Mutating a minibinder against a peptidoglycan DD-metalloendopeptidase family protein

The target is a peptidoglycan DD-metalloendopeptidase family protein from an Actinomycetes bacterium.

Target sequence: MPQGVLMLKLLTTFLLLIQAMTEPLKPPEIWATPIPDFDSQHSWDYYLPATEYGAGHRGIDLFVSPGQELRAPFDAVVSFSGKVVDRNLITLRSLTGYKASFEVVCTDLTEGDWVSEGQVFGQACKGDTGYHEHCQNCVHFSVRSPYGYLNPLLFVGKLKPSQLVS

Starting binder sequence: SKREEFIRELEKLMEEAEKRYPPEDAYQMREFLQELIDDAKEGDDFLEKSSDKVTVRALQGKLTVEDVTTLFSIIMKVA

Modelled complex:
């Protein structure tokens, strides 16, 4: 393929892909809570900026008991389930393109399995190896879109105007 | 060469993956980047293959807009 044709194809592909990924505003989504007393059982503050300390800690902590069941916040396909380094993780991908990741969750579900909103998808791991280092008896809950990480509270706990600023 | 430059840029991204992504995303990103590197070692059509694979992965919801911008910047820089 001539080089000029290749460059045009690459540029065209890139522009079309970016346009497809930058969709018009979607209606706000409201998700089910992954734990029963969500409004009182999560952290409100926690984060270091991603640029200096890495992006993997952008989320909130769910305060749980060992073995506590977790419920899917939306209809999803399991996009990841397994142990990474020393932590059990599961990621649920919504039909609308969001990912919700939960660390340290023990589950029998595997990649490709379907879960319905409100369905139990796993439980907080029992024992010494099942908990996140920065919080005892916690499950870390993070949310991503094609644009990056999002505050999970935008979806589960209904935002108040004063909470949108932070 | 352009092939060598492409491989070096991808290797830089691989080195940054653990700082940039959650653990499971970093793992999957490194595997994806290695696939692109392997394509670059196998044939001369690696830019078009990489463009196609980046596009498919993005449409599967596995890349952010920033990821796509970075990868296409690398592809077009060496084209």

All structures and binding outcomes here are computed predictions, and none comes from an experiment.

Mutant 1. The binder received K62Q in a loop and T69V in helix 4. The starting design, which served as the first reference, could not be placed reliably on the target, so neither old residue had known contacts. The mutant performed about the same in silico. Its placement was equally uncertain, and it was set aside.

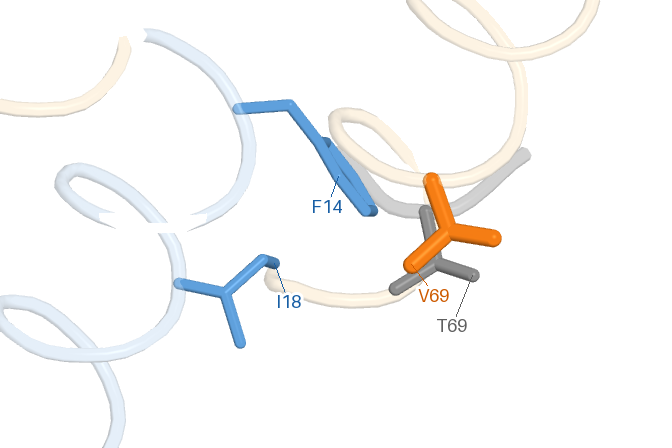
T69V with target F14 and I18, showing the old side chain in gray, the new one in orange and target residues in blue. Only one of the repeated predictions is pictured each time, with dashes for its possible hydrogen bonds; the text follows the consensus of the predictions, so the two can differ.

Mutant 2. L63F exchanged a loop leucine, also without known contacts, for a larger aromatic residue. In silico, the result was essentially unchanged. No dependable binding mode emerged, and the reference stayed.

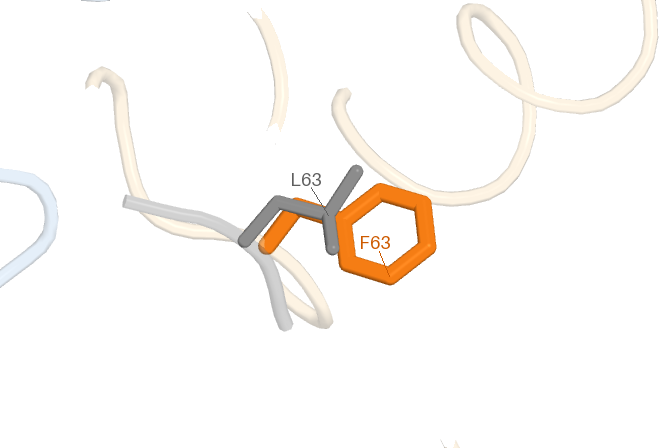
L63F, with no target residue close enough to be drawn.

Mutant 3. P23K replaced a helix 2 proline, again without assigned partners, with a flexible, positive lysine. This neither outperformed nor underperformed the reference in silico. The complex remained ill-defined, and the mutation was dropped.

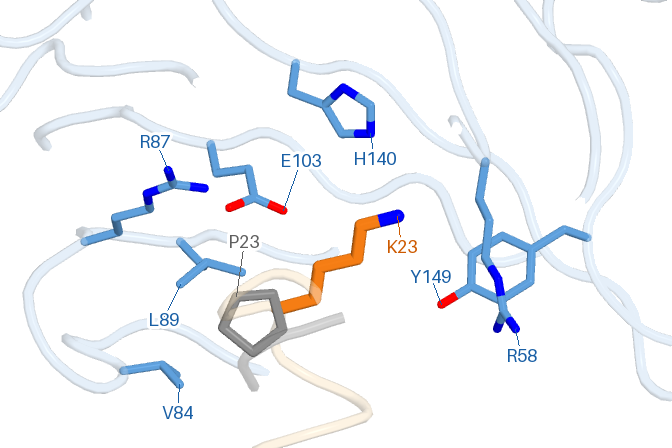
P23K with target residues including R58, E103, H140 and Y149.

Mutant 4. P22E in a loop was combined with M76F in helix 4, neither site having established contacts. The pair outperformed the reference in silico and replaced it. The binder now had a defined position. Its E22 lay against target R58, S142 and Y149, with a hydrogen bond to H140 and a backbone hydrogen bond to Y149. Its F76 rested on M7, L10, L11 and F14, a greasy helical surface of the target well suited to an aromatic ring. The two probably supplied a polar and a hydrophobic anchor, though their shares of the gain were not separated.

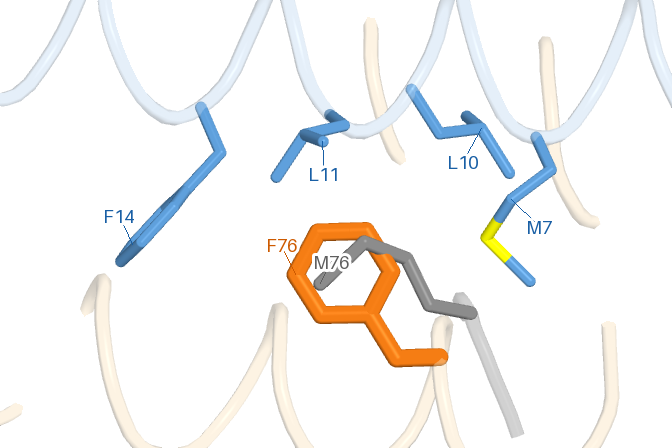
M76F with target M7, L10, L11 and F14.

Mutant 5. K19E and E22W altered the binder's helix 1 lysine, which had a backbone hydrogen bond with target R58, and the glutamate bonded to target H140 and Y149. The mutant underperformed in silico and was discarded. W22 contacted target H57, R58, H140 and Y149 and hydrogen-bonded to E103, but the earlier bonds at both positions were gone, and E19 only grazed target Y53. The salt bridge from binder R20 to target E52 also vanished. Either the bulky ring or the charge reversal may have disturbed this polar region.

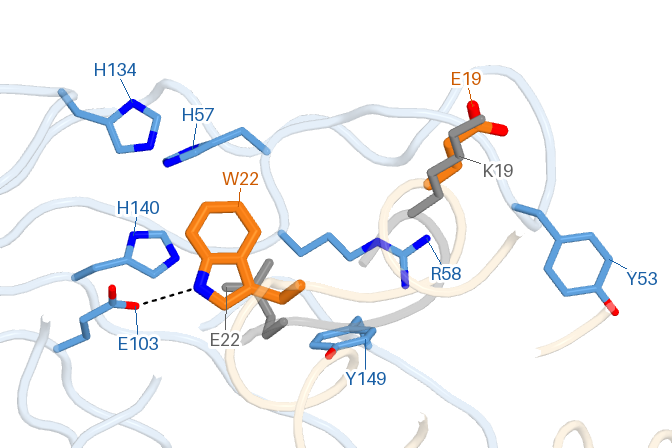
E22W and K19E with target residues including Y53, R58, E103, H140 and Y149.

Mutant 6. E22Y changed the same glutamate, while A58I enlarged a helix 3 alanine lying against target L17 and M21. In silico, the pair underperformed the reference by a wide margin and was not kept. The binder could no longer be positioned reliably. Loss of the glutamate's bonds, crowding by the branched isoleucine, or both could have been responsible.

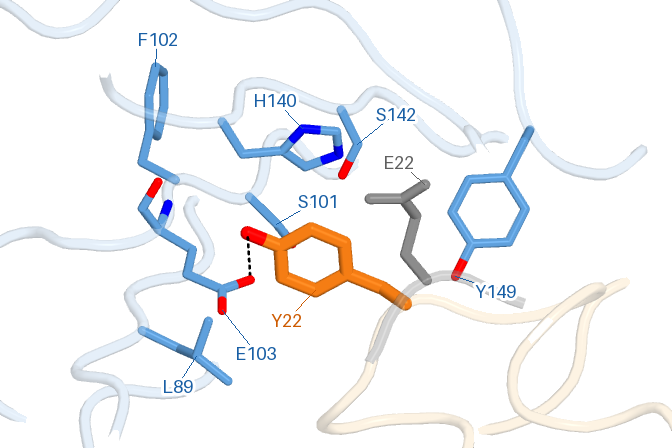
E22Y with target residues including E103, H140, S142 and Y149.

Mutant 7. E48Q neutralized a helix 3 glutamate that formed a salt bridge with target K9, and F72R replaced a helix 4 ring resting on target F14. The mutant greatly underperformed in silico and was rejected. No credible complex remained. Putting a charge against a hydrophobic surface seemed the likelier cause, although F72R was not tested alone.

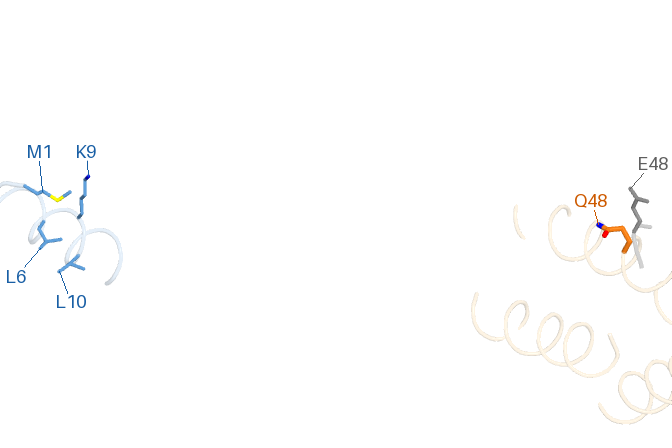
E48Q with target M1, L6, K9 and L10.

Mutant 8. E22G and A58G removed the binder side chains facing target H140 and Y149 at one site and L17 and M21 at the other. This combination underperformed severely in silico, and the reference stood. The binding mode became uncertain. Glycine offers no side chain for contact and can loosen a helix, so either mutation could have contributed.

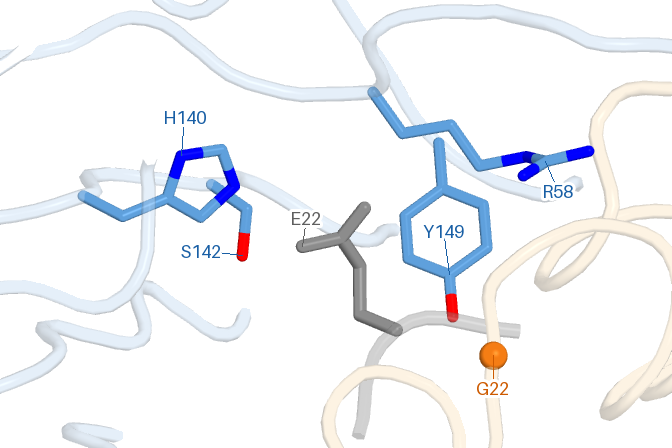
E22G, laid onto the reference's pose, with target R58, H140, S142 and Y149.

Mutant 9. E16D shortened a helix 1 residue that brushed target Y53, and E22P restored proline in place of the hydrogen-bonding glutamate. The mutant underperformed in silico and was dropped. D16 had no persistent partner, and P22 retained only contact with target Y149. Binder K19 and R20 also lost their bonds to target R58 and E52. Proline lacks both a carboxylate and a backbone NH, which plausibly mattered more than the marginal contact at position 16.

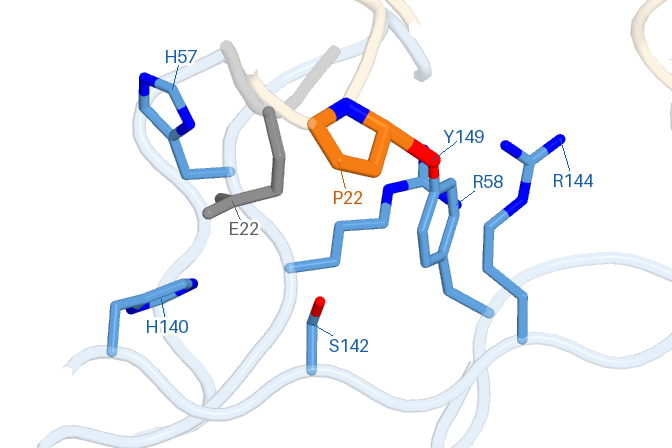
E22P with target residues including R58, H140, S142 and Y149.

Mutant 10. E24T changed a helix 2 residue that touched target F80 and L89 and hydrogen-bonded to T91 and S101. V65L enlarged a helix 4 residue that met target M21 and Y147 and bonded to P146 backbone to backbone. In silico, the mutant was level with the reference, which was retained. L65 preserved the valine's contacts, whereas T24 kept the packing without the hydrogen bonds. New interactions, including a salt bridge from binder D25 to target K99, may have compensated.

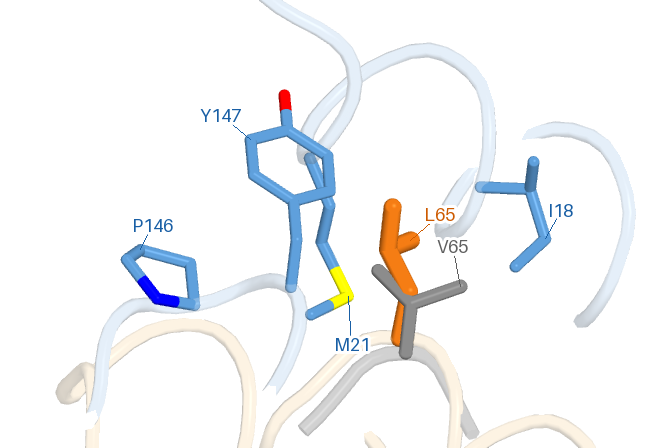
V65L with target I18, M21, P146 and Y147.

Mutant 11. A58F introduced a ring where alanine met target L17 and M21, and T64L replaced a loop threonine beside target R144 and P146. The pair underperformed heavily in silico and was abandoned. Its position on the target was unresolved. Phenylalanine may have been too large for the site, but every substitution of A58 came with another mutation, so a need for alanine remained an inference.

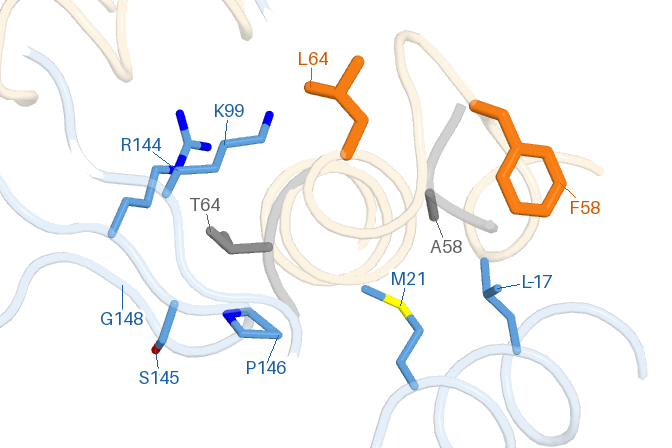
T64L and A58F, laid onto the reference's pose, with target residues including L17, M21, R144 and P146.

Mutant 12. K62N shortened and neutralized a loop lysine that made only glancing contact with target K99. This single mutation outperformed the reference in silico and was carried forward. N62 hydrogen-bonded to K99, probably turning repulsion between like charges into a favorable pairing. Binder E22 gained a hydrogen bond to the backbone of target R58, although binder R20 lost its salt bridge with target E52. The neutral glutamine of mutant 1 had shown no benefit, but that binder lacked a defined position.

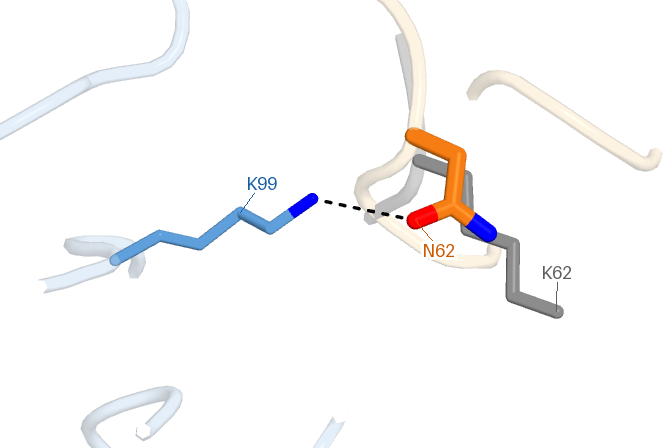
K62N with target K99.

Mutant 13. K19Y replaced the lysine that had a backbone bond with target R58, and F72Y added a hydroxyl to the ring on target F14. The mutant roughly matched the reference in silico and was not adopted. Both interactions survived, although binder E22 lost its new bond to R58. A backbone bond can tolerate a different side chain, and tyrosine presumably preserved the aromatic packing that arginine could not offer in mutant 7.

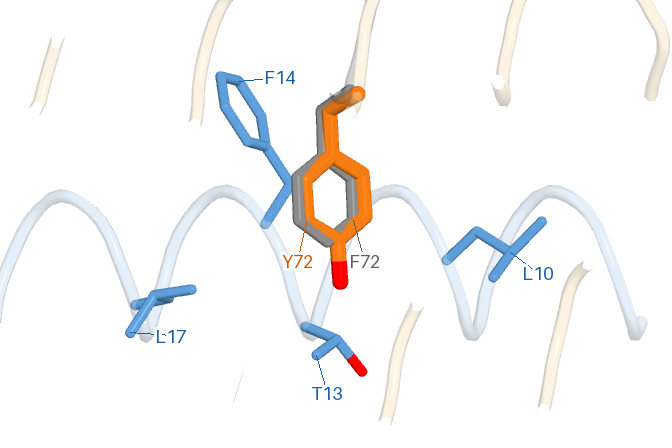
F72Y with target L10, T13, F14 and L17.

Mutant 14. Y21R replaced a loop tyrosine lying against target R144. E48G removed the helix 3 glutamate that touched target M1 and L6 and paired with K9. Together they far outperformed the reference in silico and succeeded it. The new residues' own contacts explained little, since R21 only skimmed target R58 and Y149 and G48 had no stable partner. Elsewhere, binder R20 regained its salt bridge with target E52, binder Y27 met target F80, and binder E24 took over from D67 in pairing with target R144. The gain may have come from this rearrangement, and neither mutation could be credited alone.

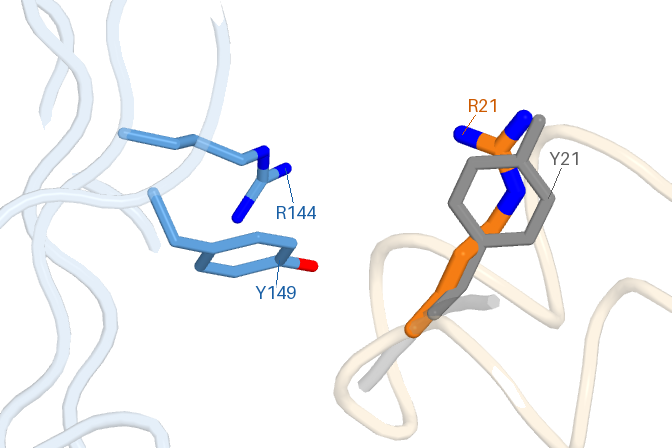
Y21R with target R144 and Y149.

Mutant 15. G48E restored glutamate at a position with no lasting contact, and S51N enlarged a helix 3 serine that lightly touched target L10 and T13. The mutant underperformed in silico, leaving the reference in place. E48 recovered the salt bridge with target K9, and N51 lay more fully against L10 and T13. These added contacts did not account for the decline.

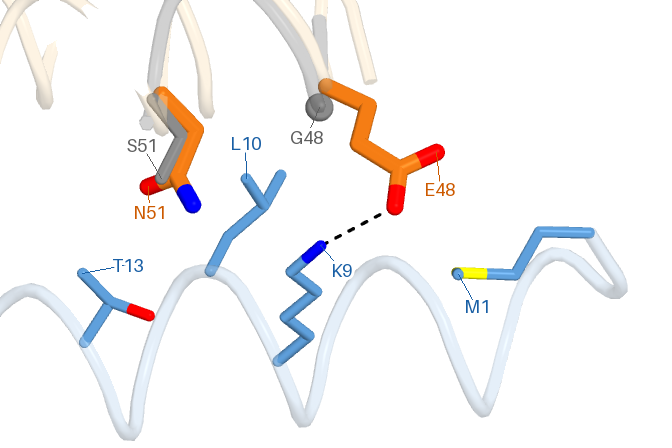
S51N and G48E with target M1, K9, L10 and T13.

Mutant 16. S51N was made alone, at the serine bordering target L10 and T13. It too underperformed in silico and was discarded. N51 again pressed against both residues. Binder F72 gained contact with target L17, but binder F76 lost target F14, and binder A79 lost its backbone hydrogen bond with target Q3. The larger polar side chain may have shifted the target helix against helix 4. S51N could thus explain the decline of mutant 15 without any penalty from G48E.

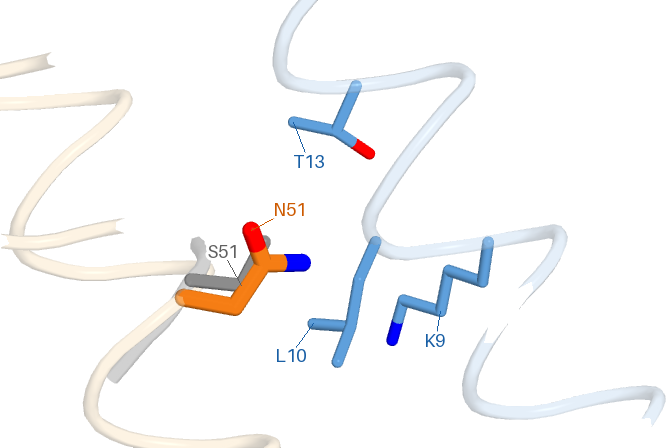
S51N with target K9, L10 and T13.

Mutant 17. S51N, beside target L10 and T13, was paired with Q28H, at a helix 2 glutamine in faint contact with target S79 and F80. In silico, this mutant underperformed drastically and was rejected. H28 rested on F80, and N51 contacted the target as before. Since the decline exceeded that of S51N alone, histidine probably added a penalty, though the contacts did not reveal why.

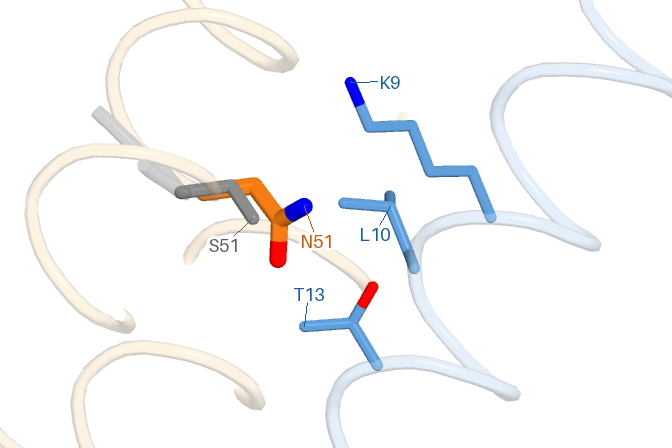
S51N, in the mutant also carrying Q28H, with target K9, L10 and T13.

The best design was mutant 14, which carried Y21R, P22E, E48G, K62N and M76F. It far outperformed the starting binder in silico and had a confidently predicted interface.

Final binder sequence: SKREEFIRELEKLMEEAEKRREPEDAYQMREFLQELIDDAKEGDDFLGKSSDKVTVRALQGNLTVEDVTTLFSIIFKVA

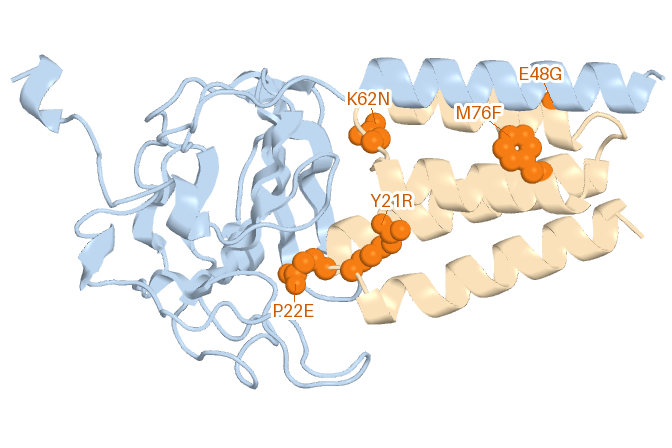
The whole final complex, with the target in pale blue, the binder in pale orange and the side chains that differ from the start as orange spheres.

The predictions favor a binder that covers two surfaces of this target. The helical surface, from target M7 to M21, takes mainly nonpolar side chains: aromatic rings at binder positions 72 and 76, aliphatic residues at 59, 65, 68 and 75, and probably a small alanine at 58. The target's strands and loops take mainly polar partners: binder E22 for H140 and Y149, E24 for T91 and R144, D25 for Y149, R20 for E52, and neutral N62 for K99. Binder Y27 adds a ring against target F80 and V84. R21 and G48 are favored as a pair, apparently for indirect reasons.

The predictions disfavor asparagine at binder position 51 and lysine at 62. With less certainty, because the mutations came in pairs, they also argue against replacing E22, resizing A58, and placing a charge at 72 or histidine at 28. Additional contacts, as N51 showed, do not necessarily improve predicted binding.